Designing a nanobody against a COX assembly mitochondrial protein

The target, a COX assembly mitochondrial protein from Phaffomycetaceae: MDKHNEKLPVWMLTPGEEKEARKRWKDYAYHQCDDAVKKFAECSKAAGLKVLFQCTDARDAMNACILKYQGPGELDRQRRILIAEKQSKLAEQK

The starting nanobody, numbered sequentially along its chain: QVQLQESGGGLVQPGGSLRLSCAASGSTSNILFEGWYRQVPGKERELVATIILFGITNFADSARGRFTISRGNAKNTVYLQMNNLKPEDTAVYYCWSEGLFSPGKKTWGQGTQVTVSS

All structures and binding effects here are predicted rather than measured, and may be mistaken.

In the binder's CDR2 loop, Asn58 lies against target Gly48 and Leu49. Would you expect changing asparagine 58 to leucine to help engage the target?

Result: Yes, it is predicted to help, and this variant becomes the working design. Leu58 touches only Gly48, so the gain may come from placing a nonpolar side chain beside a nonpolar patch.

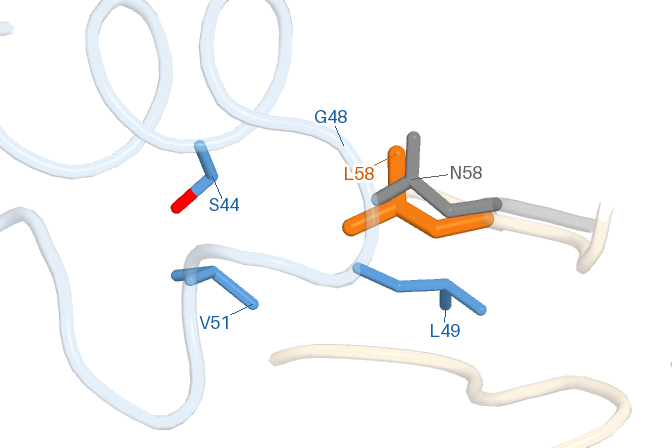
Asparagine 58 to leucine near target Gly48 and Leu49, with the old side chain gray, the new one orange and target residues blue. The close-ups each come from a single predicted structure, whose polar contacts are dashed; the text counts only contacts that most of the models share.

Binder Leu32, in CDR1, rests on target Phe40 and Arg59. Is leucine 32 to aspartate an upgrade?

Result: No, a large predicted downgrade. No reliable bound structure emerges. Aspartate could in principle pair with arginine, but burying a charge beside Phe40 probably costs too much.

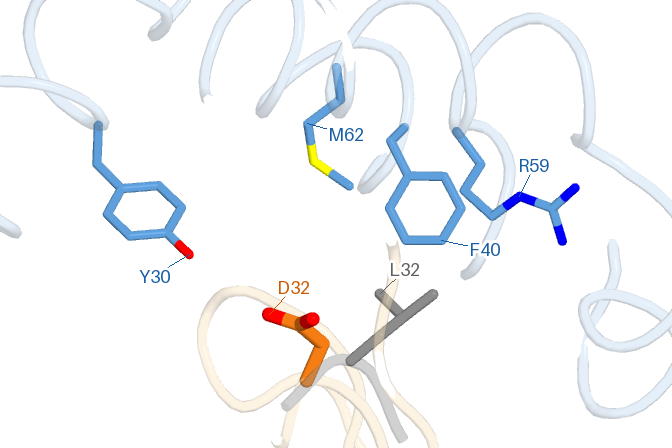
Leucine 32 to aspartate, overlaid on the earlier pose, with target Phe40, Arg59 and Met62.

Binder Leu58 touches target Gly48, while Leu100 in CDR3 contacts Asn63 and Ile66 and makes a backbone hydrogen bond to Asn63. Where does combining leucine 58 to phenylalanine with leucine 100 to glycine leave us?

Result: Far behind the working design in predicted binding. The model cannot place this variant with confidence. Glycine removes a packing side chain and may loosen the loop, though either substitution could be responsible.

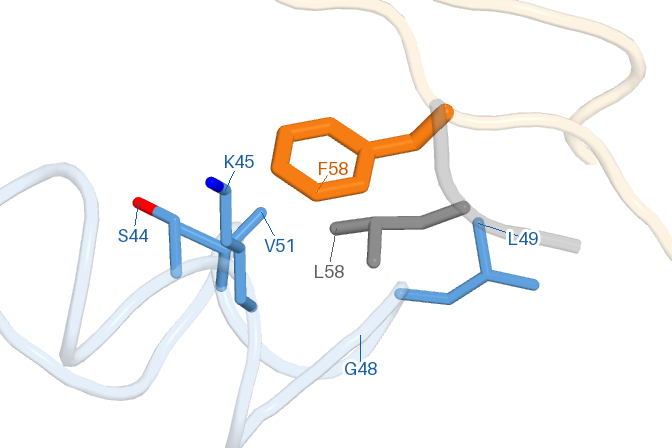
Leucine 58 to phenylalanine, with target Ser44, Gly48, Leu49 and Val51.

Binder Phe33 sits against target Val51 and Leu52, and Trp96 in CDR3 also meets Leu52. Is phenylalanine 33 to tryptophan with tryptophan 96 to tyrosine beneficial, detrimental or neutral?

Result: Strongly detrimental, by prediction. The binding arrangement becomes uncertain. Both positions stay aromatic, so this hydrophobic patch may be particular about shape, at one position or both.

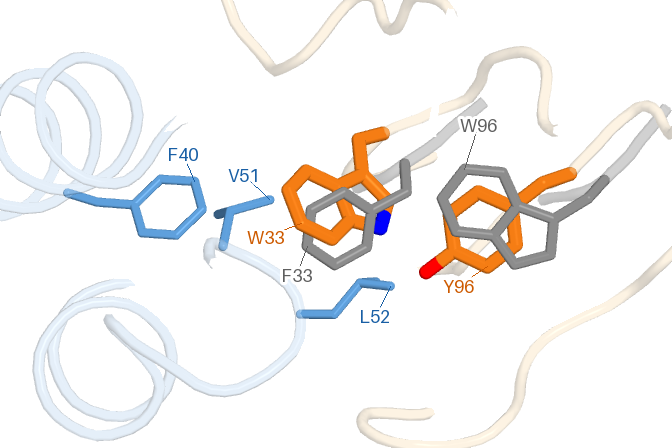
Phenylalanine 33 to tryptophan and tryptophan 96 to tyrosine, with target Phe40, Val51 and Leu52.

In the working design, Leu53 of CDR2 contacts target Met62, and Trp96 covers target Leu52. Would leucine 53 to phenylalanine plus tryptophan 96 to leucine make a stronger or weaker candidate?

Result: Much weaker, the prediction suggests. No dependable pose is found. Both pairs that replace Trp96 fare badly, hinting that its broad ring matters, but neither isolates it.

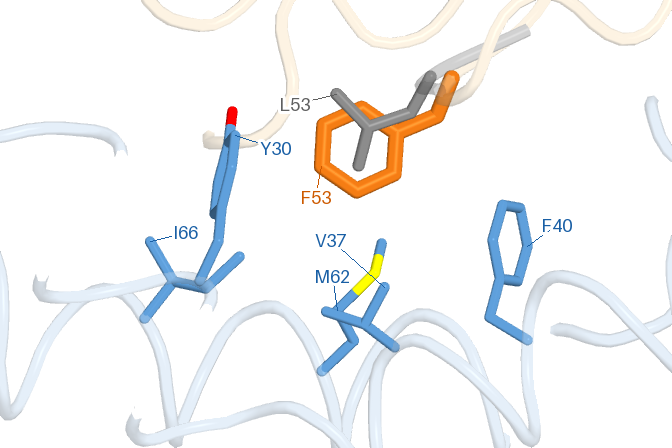
Leucine 53 to phenylalanine, with target Tyr30, Phe40 and Met62.

Binder Leu53 still lies against target Met62. Would leucine 53 to tyrosine give us a better binder?

Result: Yes, a better predicted binder, and we carry it forward. Tyr53 lies against target Lys26 and Tyr30 and hydrogen bonds to Asp27, so a ring with a polar tip seems to suit this helix. Nearby, binder Ser29 gains a backbone hydrogen bond to Lys26, Leu32 picks up Met62, and Phe54 reaches Phe40.

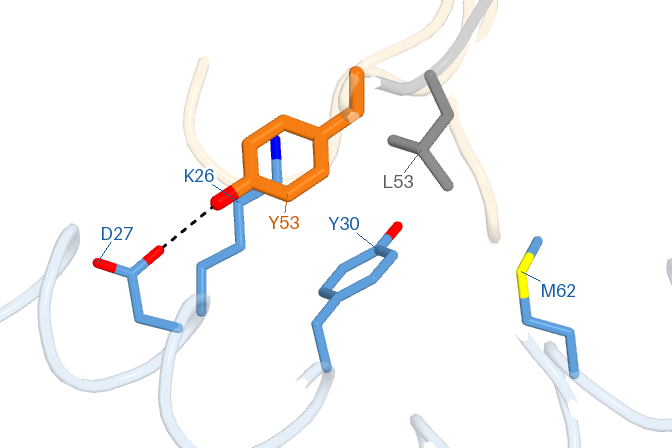
Leucine 53 to tyrosine, with target Lys26, Asp27, Tyr30 and Met62.

Binder Tyr53 now engages target Lys26, Asp27 and Tyr30. Should tyrosine 53 to glutamate help engagement?

Result: No, predicted engagement is about the same, and tyrosine stays. Glu53 keeps Tyr30 and forms a salt bridge with Lys26. That may offset losing the Asp27 bond, along with contacts from binder Ile52 to target Phe40 and binder Ala74 to target Lys19.

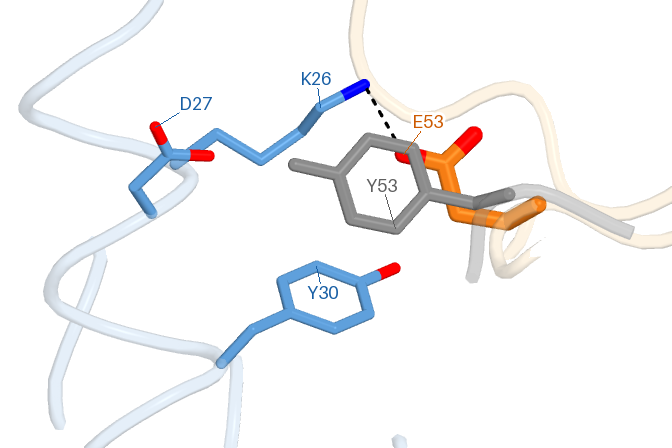
Tyrosine 53 to glutamate, with target Lys26, Asp27 and Tyr30.

Binder Leu58 touches target Gly48. Is leucine 58 to phenylalanine, on its own, an upgrade?

Result: No, a predicted downgrade. The ring reaches target Ser44, Gly48, Leu49 and Val51, but binder Asn30 loses a hydrogen bond to target Gln70. Extra bulk may shift the whole binder, so touching more need not mean fitting better.

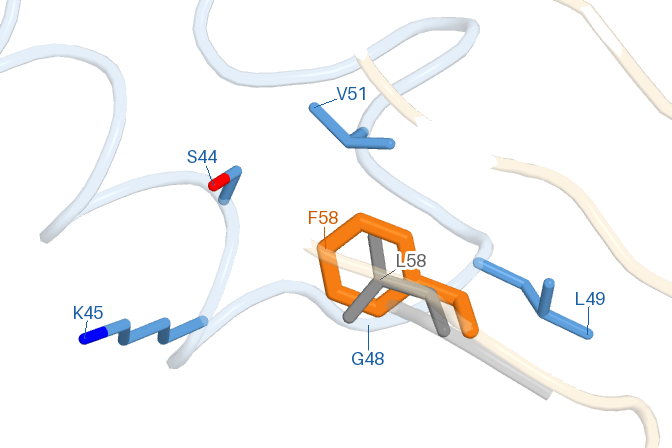
Leucine 58 to phenylalanine, with target Ser44, Gly48, Leu49 and Val51.

In CDR2, Tyr53 meets target Lys26, Asp27 and Tyr30, and Ile56 rests on Ala41 and Lys45. Where does a variant with tyrosine 53 to arginine and isoleucine 56 to arginine stand?

Result: Far behind the working design, as modelled. Arg53 keeps only Tyr30, and Arg56 puts positive charge beside Lys45. Neighboring contacts rearrange, and binder Ser29 loses its bond to Lys26. Repulsion from the target's lysines is plausible, though the two arginines cannot be judged separately.

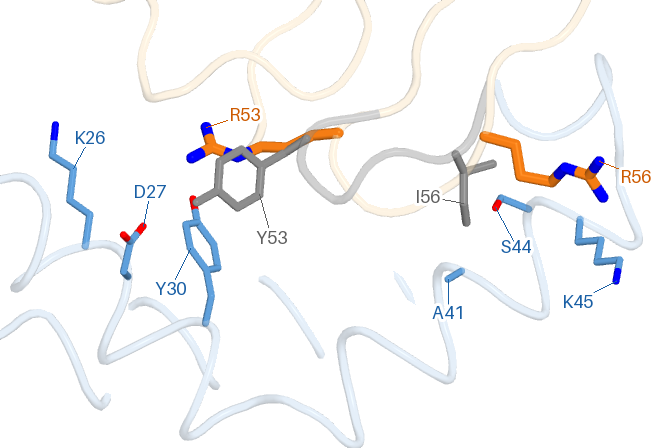
Tyrosine 53 to arginine and isoleucine 56 to arginine, with target Lys26, Tyr30, Ala41 and Lys45.

Binder Phe54, also in CDR2, nestles among target Tyr30, Val37, Phe40 and Ala41. Which label fits phenylalanine 54 to arginine: beneficial, detrimental or neutral?

Result: Detrimental, according to the prediction. Arg54 merely grazes target Asp34 and Val37, and binder Tyr53 loses its bond to Asp27. A flexible, charged chain apparently cannot replace a ring in this hydrophobic pocket.

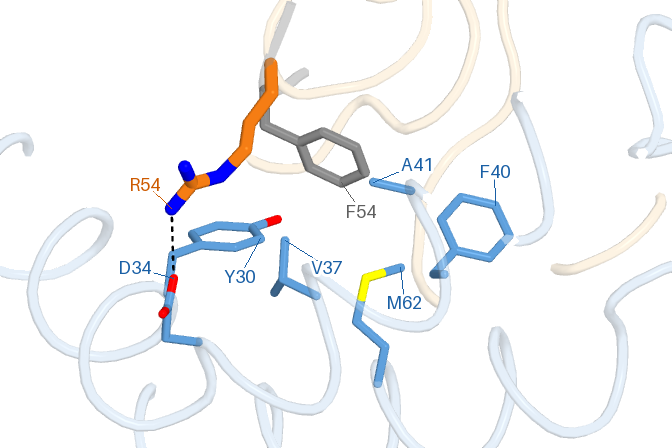
Phenylalanine 54 to arginine, with target Tyr30, Asp34, Val37 and Phe40.

Ser29 in CDR1 makes a backbone hydrogen bond to target Lys26, and Phe101 in CDR3 lies on Asn63, Ile66 and Leu67. Is serine 29 to aspartate with phenylalanine 101 to lysine a stronger or weaker candidate?

Result: Stronger, it seems from the model, and both substitutions join the working design. Asp29 keeps the backbone bond, contacts target Trp25 and forms a salt bridge with Arg22, while Lys101 retains only Leu67. The new charge pair is a plausible source of the gain, but it is not isolated here.

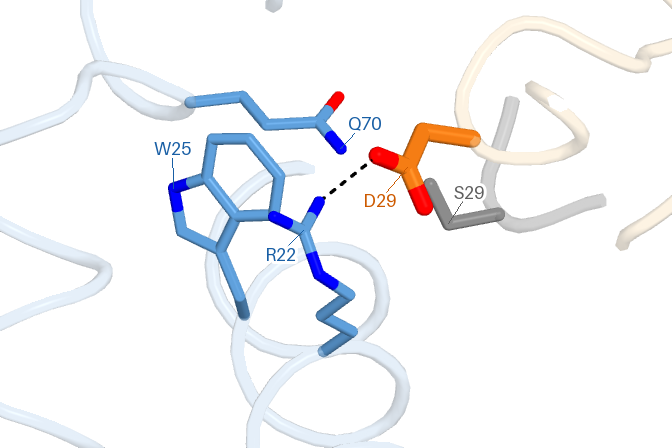
Serine 29 to aspartate, with target Arg22, Trp25 and Gln70.

Thr28 in CDR1 brushes target Lys26, while Tyr53 contacts Lys26, Asp27 and Tyr30. Would threonine 28 to leucine with tyrosine 53 to glutamate give a better binder?

Result: No, a worse predicted binder. Leu28 finds no lasting contact, and Glu53 again pairs with Lys26 and touches Tyr30. Glutamate alone was neutral earlier, which points toward the leucine, although the working design has since changed.

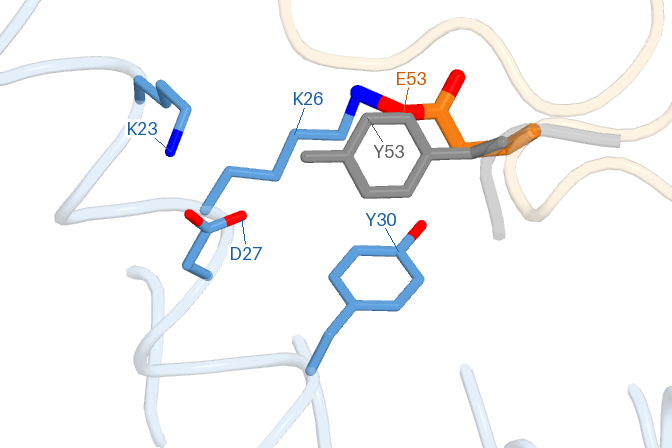
Tyrosine 53 to glutamate, with target Lys26, Asp27 and Tyr30.

Asn30 in CDR1 now only skims target Lys26. Would you expect asparagine 30 to aspartate to help?

Result: Yes, it should help according to the prediction, and it is kept. Asp30 touches Lys26 just as lightly, so contacts do not explain the gain. Longer-range attraction to this helix's basic residues is one possibility.

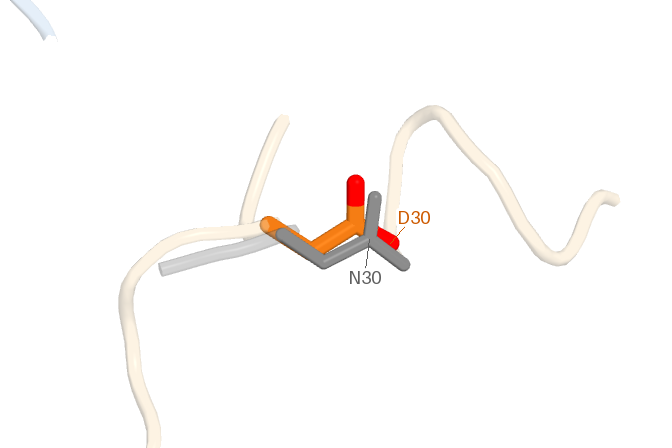
Asparagine 30 to aspartate, with no target residue near enough to be drawn.

Binder Phe54 contacts target Tyr30, Val37, Phe40, Ala41 and now Met62, while Glu98 in CDR3 grazes Leu52. Is phenylalanine 54 to tyrosine with glutamate 98 to arginine an upgrade?

Result: No, a steep predicted downgrade. The complex cannot be modelled confidently. The hydroxyl may sit poorly in the pocket, or Arg98 may repel target Arg59, which Glu98 paired with in the starting design.

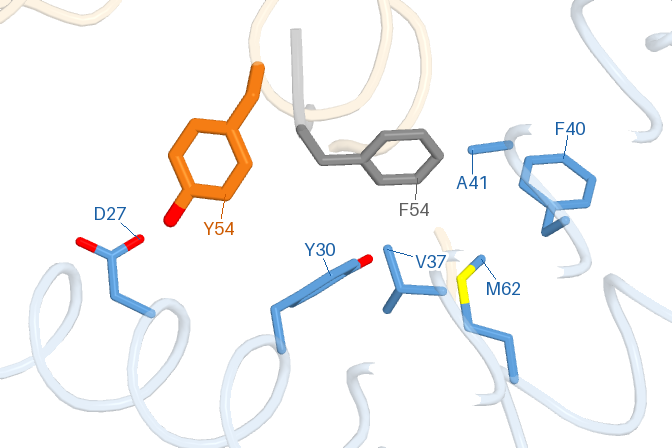
Phenylalanine 54 to tyrosine, overlaid on the earlier pose, with target Tyr30, Val37, Phe40 and Met62.

Binder Asp29 pairs with target Arg22, touches Trp25 and bonds through its backbone to Lys26. Where does aspartate 29 to histidine stand?

Result: Behind the working design in predicted binding. His29 keeps the Trp25 and Lys26 contacts but loses the salt bridge, which supports a role for negative charge here.

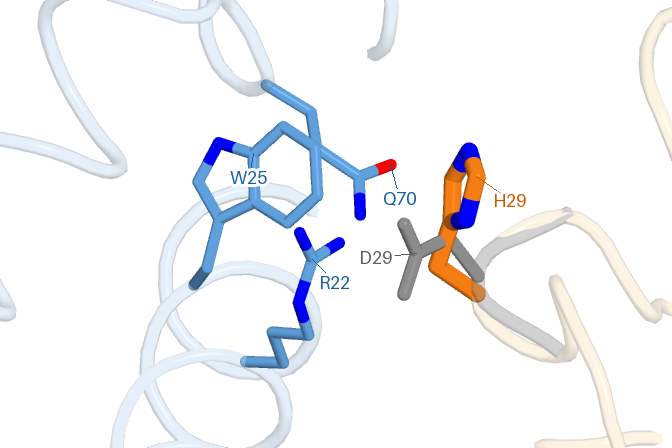
Aspartate 29 to histidine, with target Arg22, Trp25 and Gln70.

Binder Phe54 occupies the pocket of target Tyr30, Val37, Phe40, Ala41 and Met62. Would you call phenylalanine 54 to glutamate beneficial, detrimental or neutral?

Result: Highly detrimental, as computed. No trustworthy pose remains. Taken with the arginine variant, this suggests that the pocket tolerates neither charge.

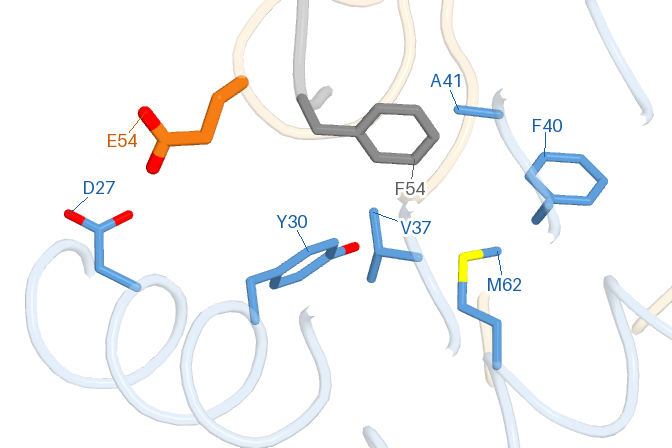
Phenylalanine 54 to glutamate, with target Tyr30, Val37, Phe40 and Met62.

Binder Tyr53 meets target Lys26, Asp27 and Tyr30, and Phe54 fills the neighboring pocket. Would tyrosine 53 to histidine with phenylalanine 54 to tyrosine be stronger or weaker?

Result: Much weaker, by prediction. The binder's placement is unresolved. Histidine may fall short of Asp27, and Tyr54 may bury a hydroxyl. Both variants carrying Tyr54 fare badly, but it is never tried alone.

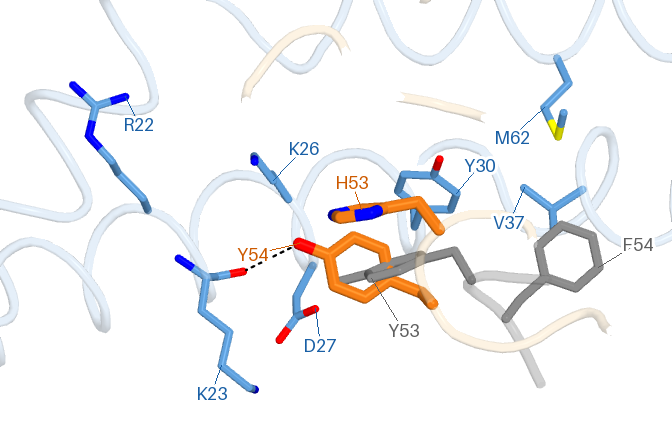
Tyrosine 53 to histidine and phenylalanine 54 to tyrosine, with target Lys26, Asp27, Tyr30 and Val37.

The best design overall carries Asp29, Asp30, Tyr53, Leu58 and Lys101. It has a confidently modelled interface and is predicted to bind far better than the start.

Its sequence: QVQLQESGGGLVQPGGSLRLSCAASGSTDDILFEGWYRQVPGKERELVATIIYFGITLFADSARGRFTISRGNAKNTVYLQMNNLKPEDTAVYYCWSEGLKSPGKKTWGQGTQVTVSS

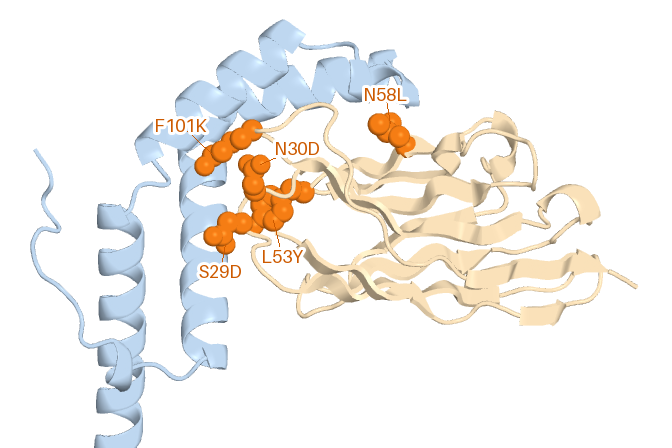
The final complex, with the target pale blue, the binder pale orange and side chains that differ from the start as orange spheres.

So what does this target want? The predictions favor a hydrophobic center, with binder Phe54 in the pocket around target Val37 and Phe40, and Leu32 against Phe40 and Met62. Around it, binder Phe33 and Trp96 cover target Leu52, Ile56 meets Ala41 and Lys45, and Leu100 meets Asn63 and Ile66, though these four were changed only in pairs. Beside target Gly48, binder position 58 does best with leucine.

Toward the target's Arg22 and Lys26, the predictions favor aspartate at binder positions 29 and 30, and tyrosine or glutamate at 53. They argue against aspartate at 32, either charge at 54 and a bulky ring at 58, and, less certainly, against arginines facing the target's basic residues.